Q: What surface does the binder cover on this target, a peptidyl-prolyl cis-trans isomerase from Alphaproteobacteria, or possibly one domain of it?

Target sequence: MTTDSAAFLERVRAQPGVEAFASGLLVERLSLGADQTLPRPEASASVLVHYEGKLADGSIFDSSFARNSPAEFPLNAVVKGFSEAIQQMRPGDEIVATFPHELGYGAAGRPPVIPQSAPLQFRILLLSFFDKASGKRVGAA

Starting minibinder sequence: DDYPDLEPVRGTVPVRDGDREIRVAFLGYLNRRTGELTLLHLRPSDDPDLSRKIHEAAERFVARQ

Folding the sequences together gives this model.
């Protein structure tokens, strides 16, 4: 894991179409939602997503896609990289977000499932979110 | 395995956030030896009160199983 964490992040950064953010977040957009006039969620939002989380070795530690059951999360209570990545999305967008451990579980990890200093990769489909400021759900259902 | 008693658990739990009730998905692991529940995806440092409420709701959910 640790011998290749930096190499893993560099391999992802080098792939065509990957956007790098100042935080260290890497985003590849797989597809865009049909209505690109919809707003993006802010950090205070509660979001409805499909997601799949992977470690650098490709092992999957969770997937809502496999369950065919989307999951809802408050963005201000999840790991920073997941939250920041979703804030770059509009409903209907699908991305792959990759980020270093500082945006995830840090040096400690969450053993035994998330190793120490582990970068994380998430495939994320944003279905909708509840926008706290407007009091409205944005996106499809 | 180093963790033979570790059981994956997941669910969706209602949690009060201000005036709203939100339904929060969780994934975690229950250590059957100690009874300890470890949640993934949560980061308590940004909103520790909400994170605590989620963890407590997940514990109650798991206890009913």
């Amino acid at each position: 894991m640790t011998t290749d964490s930096a190499a893993f992040l560099e391999r992802v950064r080098a792939q065509p179409g990957v956007e790098a953010f100042a935080s260290g977040l890497l985003v590849e957009r797989l597809s865009l939602g049909a209505d690109q006039t919809l707003p993006r969620p802010e950090a205070s939002a509660s979001v409805l997503v499909h997601y799949e989380g992977k470690l650098a070795d490709g092992s999957i530690f969770d997937s809502s896609f496999a369950r065919n059951s989307p999951a809802e999360f408050p963005l201000n209570a999840v790991v920073k990289g997941f939250s920041e990545a979703i804030q770059q999305m509009r409903p209907g967008d699908e991305i792959v977000a990759t980020f270093p451990h500082e945006l995830g579980y840090g040096a400690a990890g969450r053993p035994p499932v998330i190793p120490q200093s582990a970068p994380l990769q998430f495939r994320i489909l944003l279905l909708s979110f509840f926008d706290k400021a407007s009091g409205k759900r944005v996106g499809a259902a | 395995d180093d963790y033979p008693d570790l059981e994956p658990v997941r669910g969706t739990v209602p949690v009060r956030d201000g005036d709203r009730e939100i339904r929060v998905a969780f994934l975690g692991y229950l250590n059957r030896r100690t009874g300890e529940l470890t949640l993934l995806h949560l980061r308590p440092s940004d909103d520790p009160d909400l994170s605590r409420k989620i963890h407590e709701a997940a514990e109650r959910f798991v206890a009913r199983q």

A: It covers the target's strand from Ala71 to Pro74, the loop from Asn76 to Val79, a neighboring hollow around Asp62, Phe73 and Phe122, and the loop near Pro112. The binder's second strand pairs with the target's strand, while its loop around His41 lies across the hollow. Every structure and binding outcome here is computed, not measured.

Q: The first mutant has valine in place of the binder's Leu39, a strand residue that only grazes the target's Arg110. What happens?

A: The mutation is predicted to impair binding, so the starting design remains the running best. No reliable bound structure emerges, and so faint an original contact does not explain the loss.

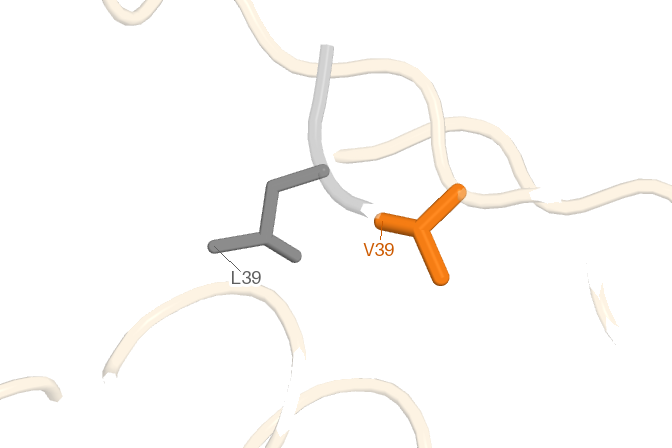
Valine in place of Leu39, with no target residue near enough to draw; close-ups show old side chains in gray, new ones in orange and target residues in blue. Here and below, any dashes link polar atoms that lie close in one sampled model; the description keeps to bonds found in a majority of the models.

Q: What about methionine in place of the binder's Arg23 and phenylalanine in place of Leu39? The old residues brush the target's Glu72 and Arg110, respectively.

A: Predicted affinity holds steady, and neither is kept. Met23 makes a backbone hydrogen bond to Glu72, while Phe39 remains marginal. Elsewhere, the binder's Leu40 gains contact with the target's Val113 and Ile114, but its Asp47 loses the target's Asn76, so the changes may offset each other.

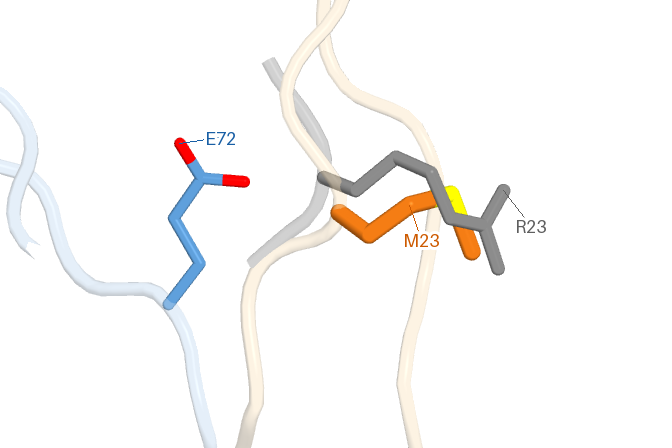
Methionine in place of Arg23, with the target's Glu72.

Q: The binder's Tyr29, on the second strand, rests against the target's Val113. How does histidine in its place fare?

A: It is predicted to be harmless, without displacing the running best. His29 also meets Val113, suggesting that a smaller ring suffices.

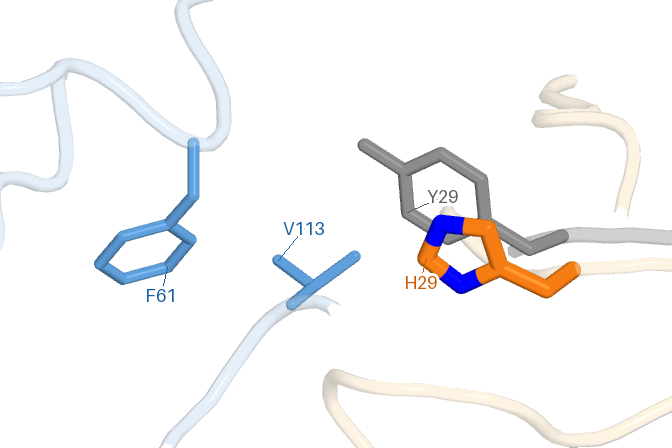
Histidine in place of Tyr29, with the target's Phe61 and Val113.

Q: On that strand, the binder's Ala25 touches the target's Ala71 and Phe73 and pairs backbones with Glu72. What does lysine in its place do?

A: This mutant underperforms in silico and is dropped. The complex cannot be modelled with confidence; a long, charged side chain probably lacks room where the strands meet.

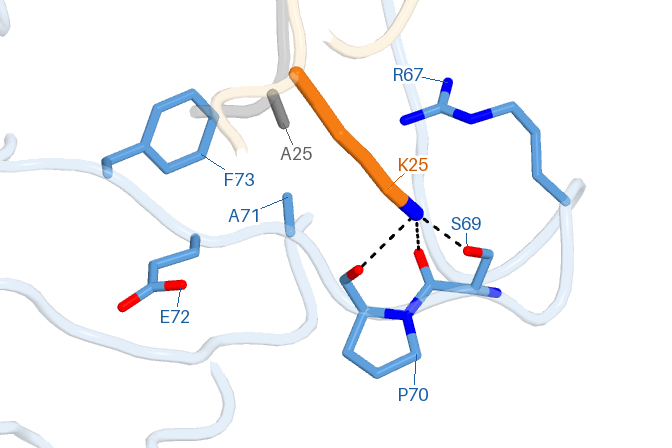
Lysine in place of Ala25, with target residues including Ala71, Glu72 and Phe73.

Q: And asparagine in place of the binder's Arg20, which lies against the target's Phe130 near the start of that strand?

A: Predicted binding is essentially unchanged, and Arg20 stays. The shorter asparagine hardly reaches Phe130, which suggests that this contact contributes little.

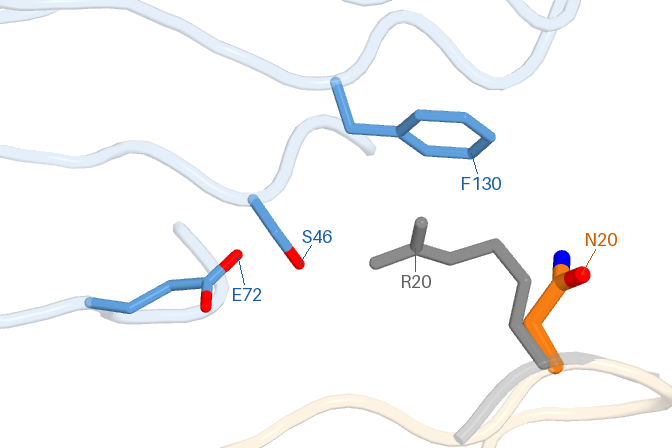
Asparagine in place of Arg20, with the target's Ser46, Glu72 and Phe130.

Q: The binder's loop residue Asp46 skims the target's Asn76 and Lys80. Does glutamate in its place matter?

A: The mutation is predicted to be neutral and is not adopted. Glu46 reaches far enough to lean on Asn76, but with the charge unchanged, that apparently adds little.

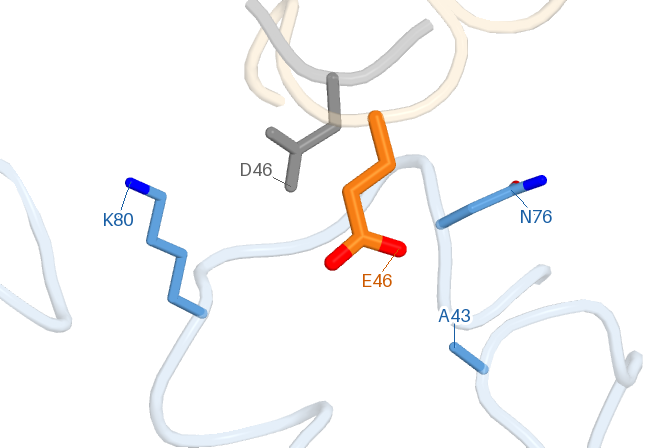
Glutamate in place of Asp46, with the target's Ala43, Asn76 and Lys80.

Q: In the binder's helix, Leu50 sits on the target's Pro74 and Ala77. What about isoleucine in its place?

A: Predicted affinity barely moves, so leucine stays. Ile50 touches those residues and the target's Asn76 only lightly. A looser fit seems tolerable with an equally large hydrophobic side chain.

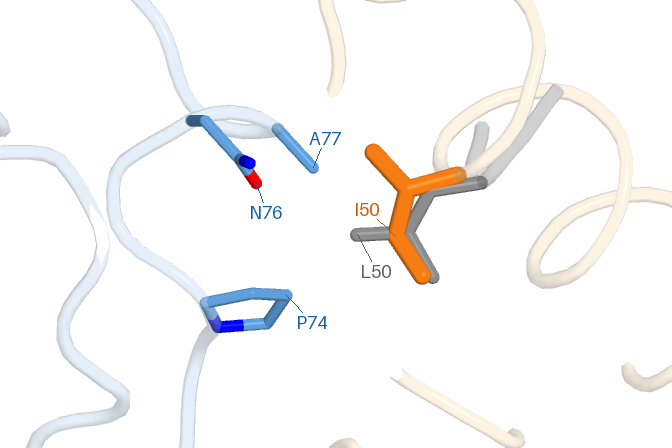
Isoleucine in place of Leu50, with the target's Pro74, Asn76 and Ala77.

Q: Suppose glutamine goes in place of the binder's Leu39, with its faint contact to the target's Arg110?

A: That is predicted to be harmless, and the running best stands. Gln39 is just as peripheral, though the binder's His41 and Asp47 lose hydrogen bonds to the target. Since phenylalanine and glutamine are tolerated, valine's problem may be its shortness or its branching near the backbone.

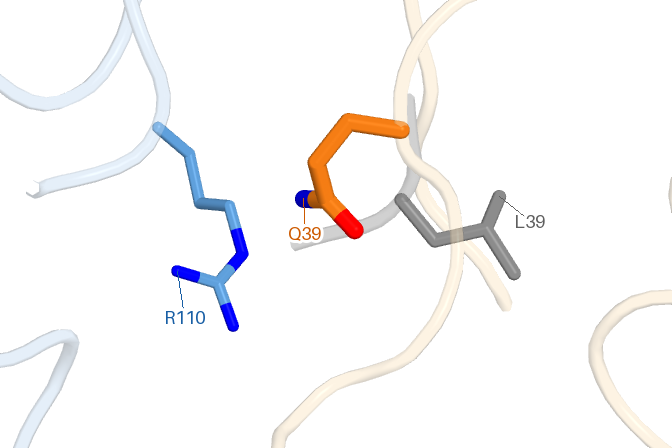
Glutamine in place of Leu39, with the target's Arg110 and the old binder overlaid on the new pose.

Q: The binder's helical Ile54 just reaches the target's Pro74 and Ala77. How does methionine in its place do?

A: It is predicted to diminish binding and is discarded. No dependable pose results. Those light contacts offer little explanation, though isoleucine may help seat the helix against the rest of the binder.

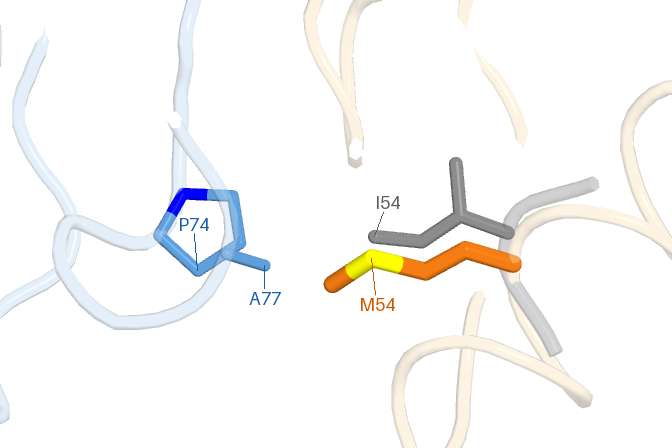
Methionine in place of Ile54, with the target's Pro74 and Ala77.

Q: What about serine in place of the binder's Ala25, which meets the target's Ala71 and Phe73 and the backbone of Glu72?

A: Predicted affinity rises sharply, and this mutant becomes the running best. Ser25 keeps those contacts and adds a hydrogen bond to Glu72's backbone, while the binder's Arg23 forms a salt bridge with Glu72. Unlike lysine, serine is probably small enough to fit, with a hydroxyl that reinforces the strand pairing.

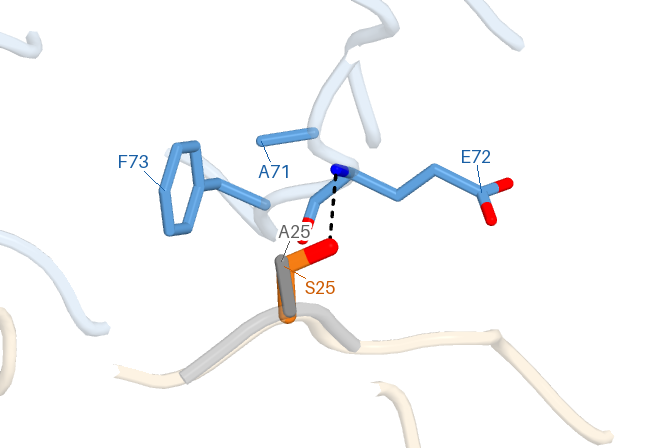
Serine in place of Ala25, with the target's Ala71, Glu72 and Phe73.

Q: With Ser25 carried forward, consider tyrosine in place of the binder's Leu40 and alanine in place of Asp46. In this design, Leu40 touches the target's Arg110 and makes a backbone hydrogen bond to Tyr105, while Asp46 contacts Lys80.

A: Together they are predicted to be harmful, and both are dropped. Tyr40 spreads over the target's Arg110, Val113 and Ile114 and bonds to Pro111's backbone, but loses Tyr105. Ala46 loses Lys80, and the binder's His41 loses its hydrogen bond to the target's Asp62. The losses may outweigh the gains, but neither mutation can be blamed alone.

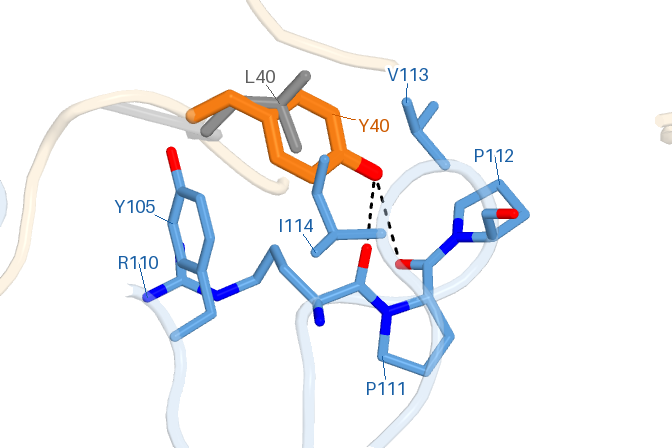
Tyrosine in place of Leu40, with the target's Tyr105 and Arg110 through Ile114.

Q: And alanine in place of the binder's Leu40, with valine in place of Leu50? The former leucine meets the target's Tyr105 and Arg110, the latter Pro74 and Ala77.

A: Predicted affinity falls steeply, so both leucines stay. No credible complex is found. Shrinking both side chains plausibly removes too much hydrophobic packing, though their separate effects are unknown.

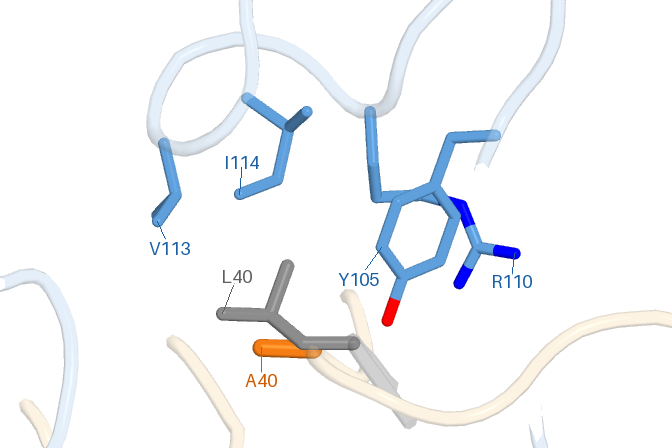
Alanine in place of Leu40, with the target's Tyr105, Arg110, Val113 and Ile114.

Q: What does glutamine in place of the binder's Leu50 do at the target's Pro74 and Ala77?

A: It is predicted to impair binding severely and is rejected. Gln50 still contacts both, while the binder's Arg23 loses its packing against the target's Glu72. Given that isoleucine is tolerated, the likely cost is a polar amide pressed against a nonpolar patch.

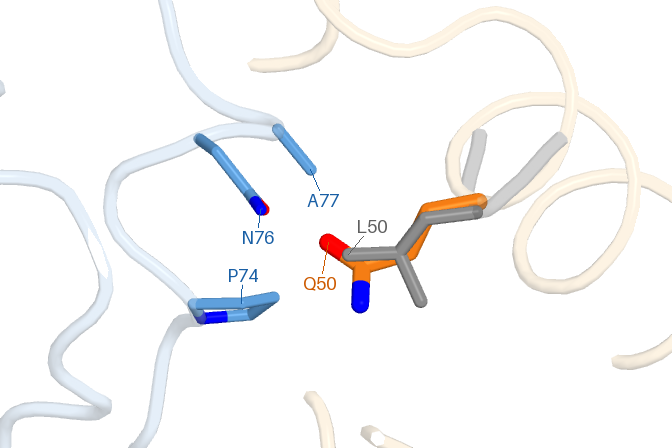
Glutamine in place of Leu50, with the target's Pro74, Asn76 and Ala77.

Q: The binder's loop residue Asp47 touches and hydrogen-bonds to the target's Asn76. What about asparagine in its place?

A: Predicted affinity stays about level, and Asp47 remains. Asn47 loses the bond and only brushes Asn76, so neither that bond nor the charge appears essential.

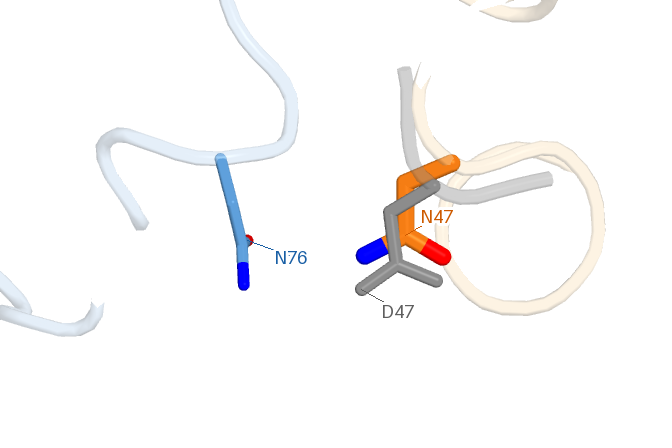
Asparagine in place of Asp47, with the target's Asn76.

Q: Take leucine in place of the binder's His41 and glutamine in place of Arg43. In the running best, His41 hydrogen-bonds to the target's Tyr51 and Asp62, and through its backbone to Val79 and Tyr105. Arg43 touches the target's Val79 and bonds to the backbones of Ala77 and Glu102.

A: This mutant outperforms in silico and becomes the running best. Leu41 keeps the backbone bonds and nestles among the target's Tyr51, Phe73, Val78, Phe82 and Phe122. Gln43 retains Ala77 and Val79 and hydrogen-bonds to the target's Arg110 and Gly104 backbone. Leucine plausibly suits the aromatic hollow, and neutral glutamine the positive Arg110, but the credit belongs to the pair.

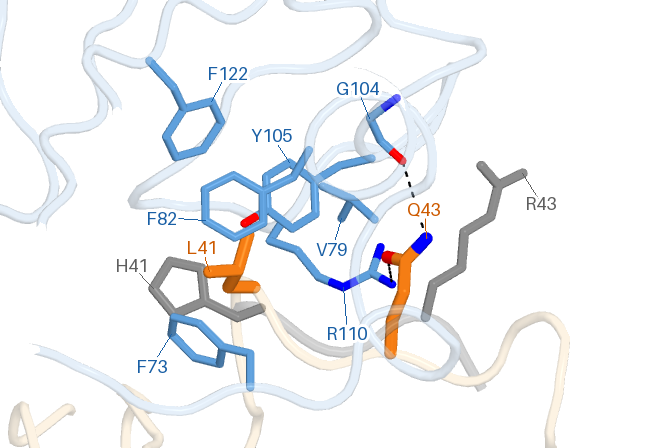
Leucine in place of His41 and glutamine in place of Arg43, with target residues including Phe73, Phe82, Arg110 and Phe122.

Q: From there, what about tryptophan in place of the binder's Tyr29, beside the target's Val113, and glutamine in place of Leu41, in the aromatic hollow?

A: The combination is predicted to diminish binding and is set aside. Trp29 still meets Val113. Gln41 hydrogen-bonds to the target's Tyr51 and Asp62 and keeps Phe73, but loses the other packing and its backbone bonds. The binder's Gln43 also loses its bond to the target's Ala77. Polar bonds may be a poor trade here, although tryptophan could contribute to the decline.

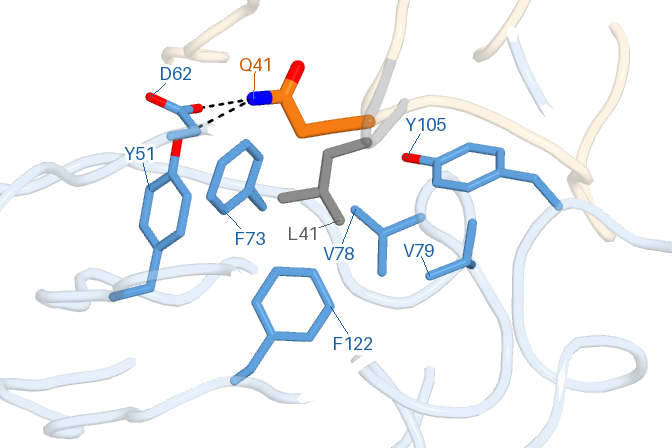
Glutamine in place of Leu41, with target residues including Tyr51, Asp62, Phe73 and Phe122.

Q: The binder's loop residue Leu42 now leans on the target's Phe73. How does isoleucine in its place fare?

A: It is predicted to improve binding and is kept. Ile42 also meets Phe73, while the binder's Leu41 gains packing on the target's Val79, and Gln43 on Tyr105. The backbone bond to Tyr105 passes from the binder's Leu41 to Leu40, and Gln43 loses the target's Gly104. Isoleucine's branching may settle the loop more favorably, since its own contact partner is unchanged.

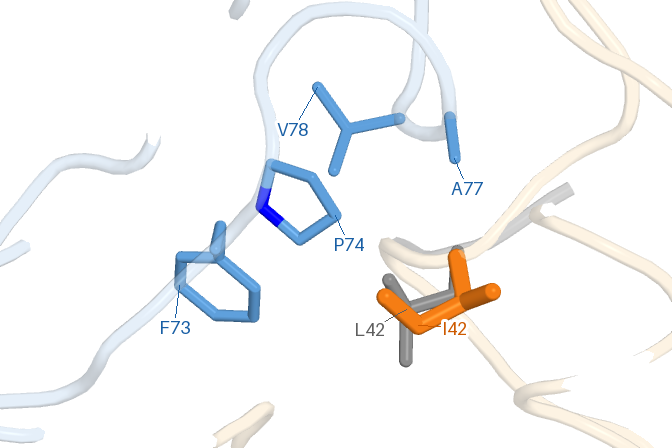
Isoleucine in place of Leu42, with the target's Phe73, Pro74, Ala77 and Val78.

Q: Which design comes out best overall?

A: The one carrying Ser25, Leu41, Ile42 and Gln43. It is predicted to bind far better than the starting design, with a confidently modelled interface.

Its sequence is: DDYPDLEPVRGTVPVRDGDREIRVSFLGYLNRRTGELTLLLIQPSDDPDLSRKIHEAAERFVARQ

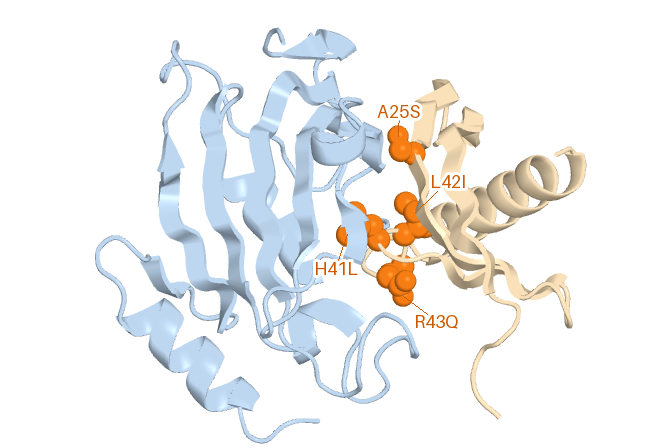
The whole final complex, with the target pale blue, the binder pale orange and side chains that differ from the start as orange spheres.

Q: What does this target want from a binder?

A: The predictions favor a strand paired with the target's Glu72, with a small, hydrogen-bonding serine at binder position 25. In the binder's loop, they favor leucine at 41 in the aromatic hollow together with neutral glutamine at 43 near the target's Arg110, and isoleucine at 42 against Phe73. Backbone bonds to the target's Ala77 and Val79 anchor that loop in the model. Binder position 50 needs a hydrophobic side chain such as leucine or isoleucine over the target's Pro74 and Ala77, while positions 20, 46 and 47 tolerate the polar replacements tried.

The predictions disfavor lysine at binder position 25, glutamine at 50, valine at 39 and methionine at 54. Replacing Leu40 or Leu41 also looks risky, though that evidence comes only from paired mutations.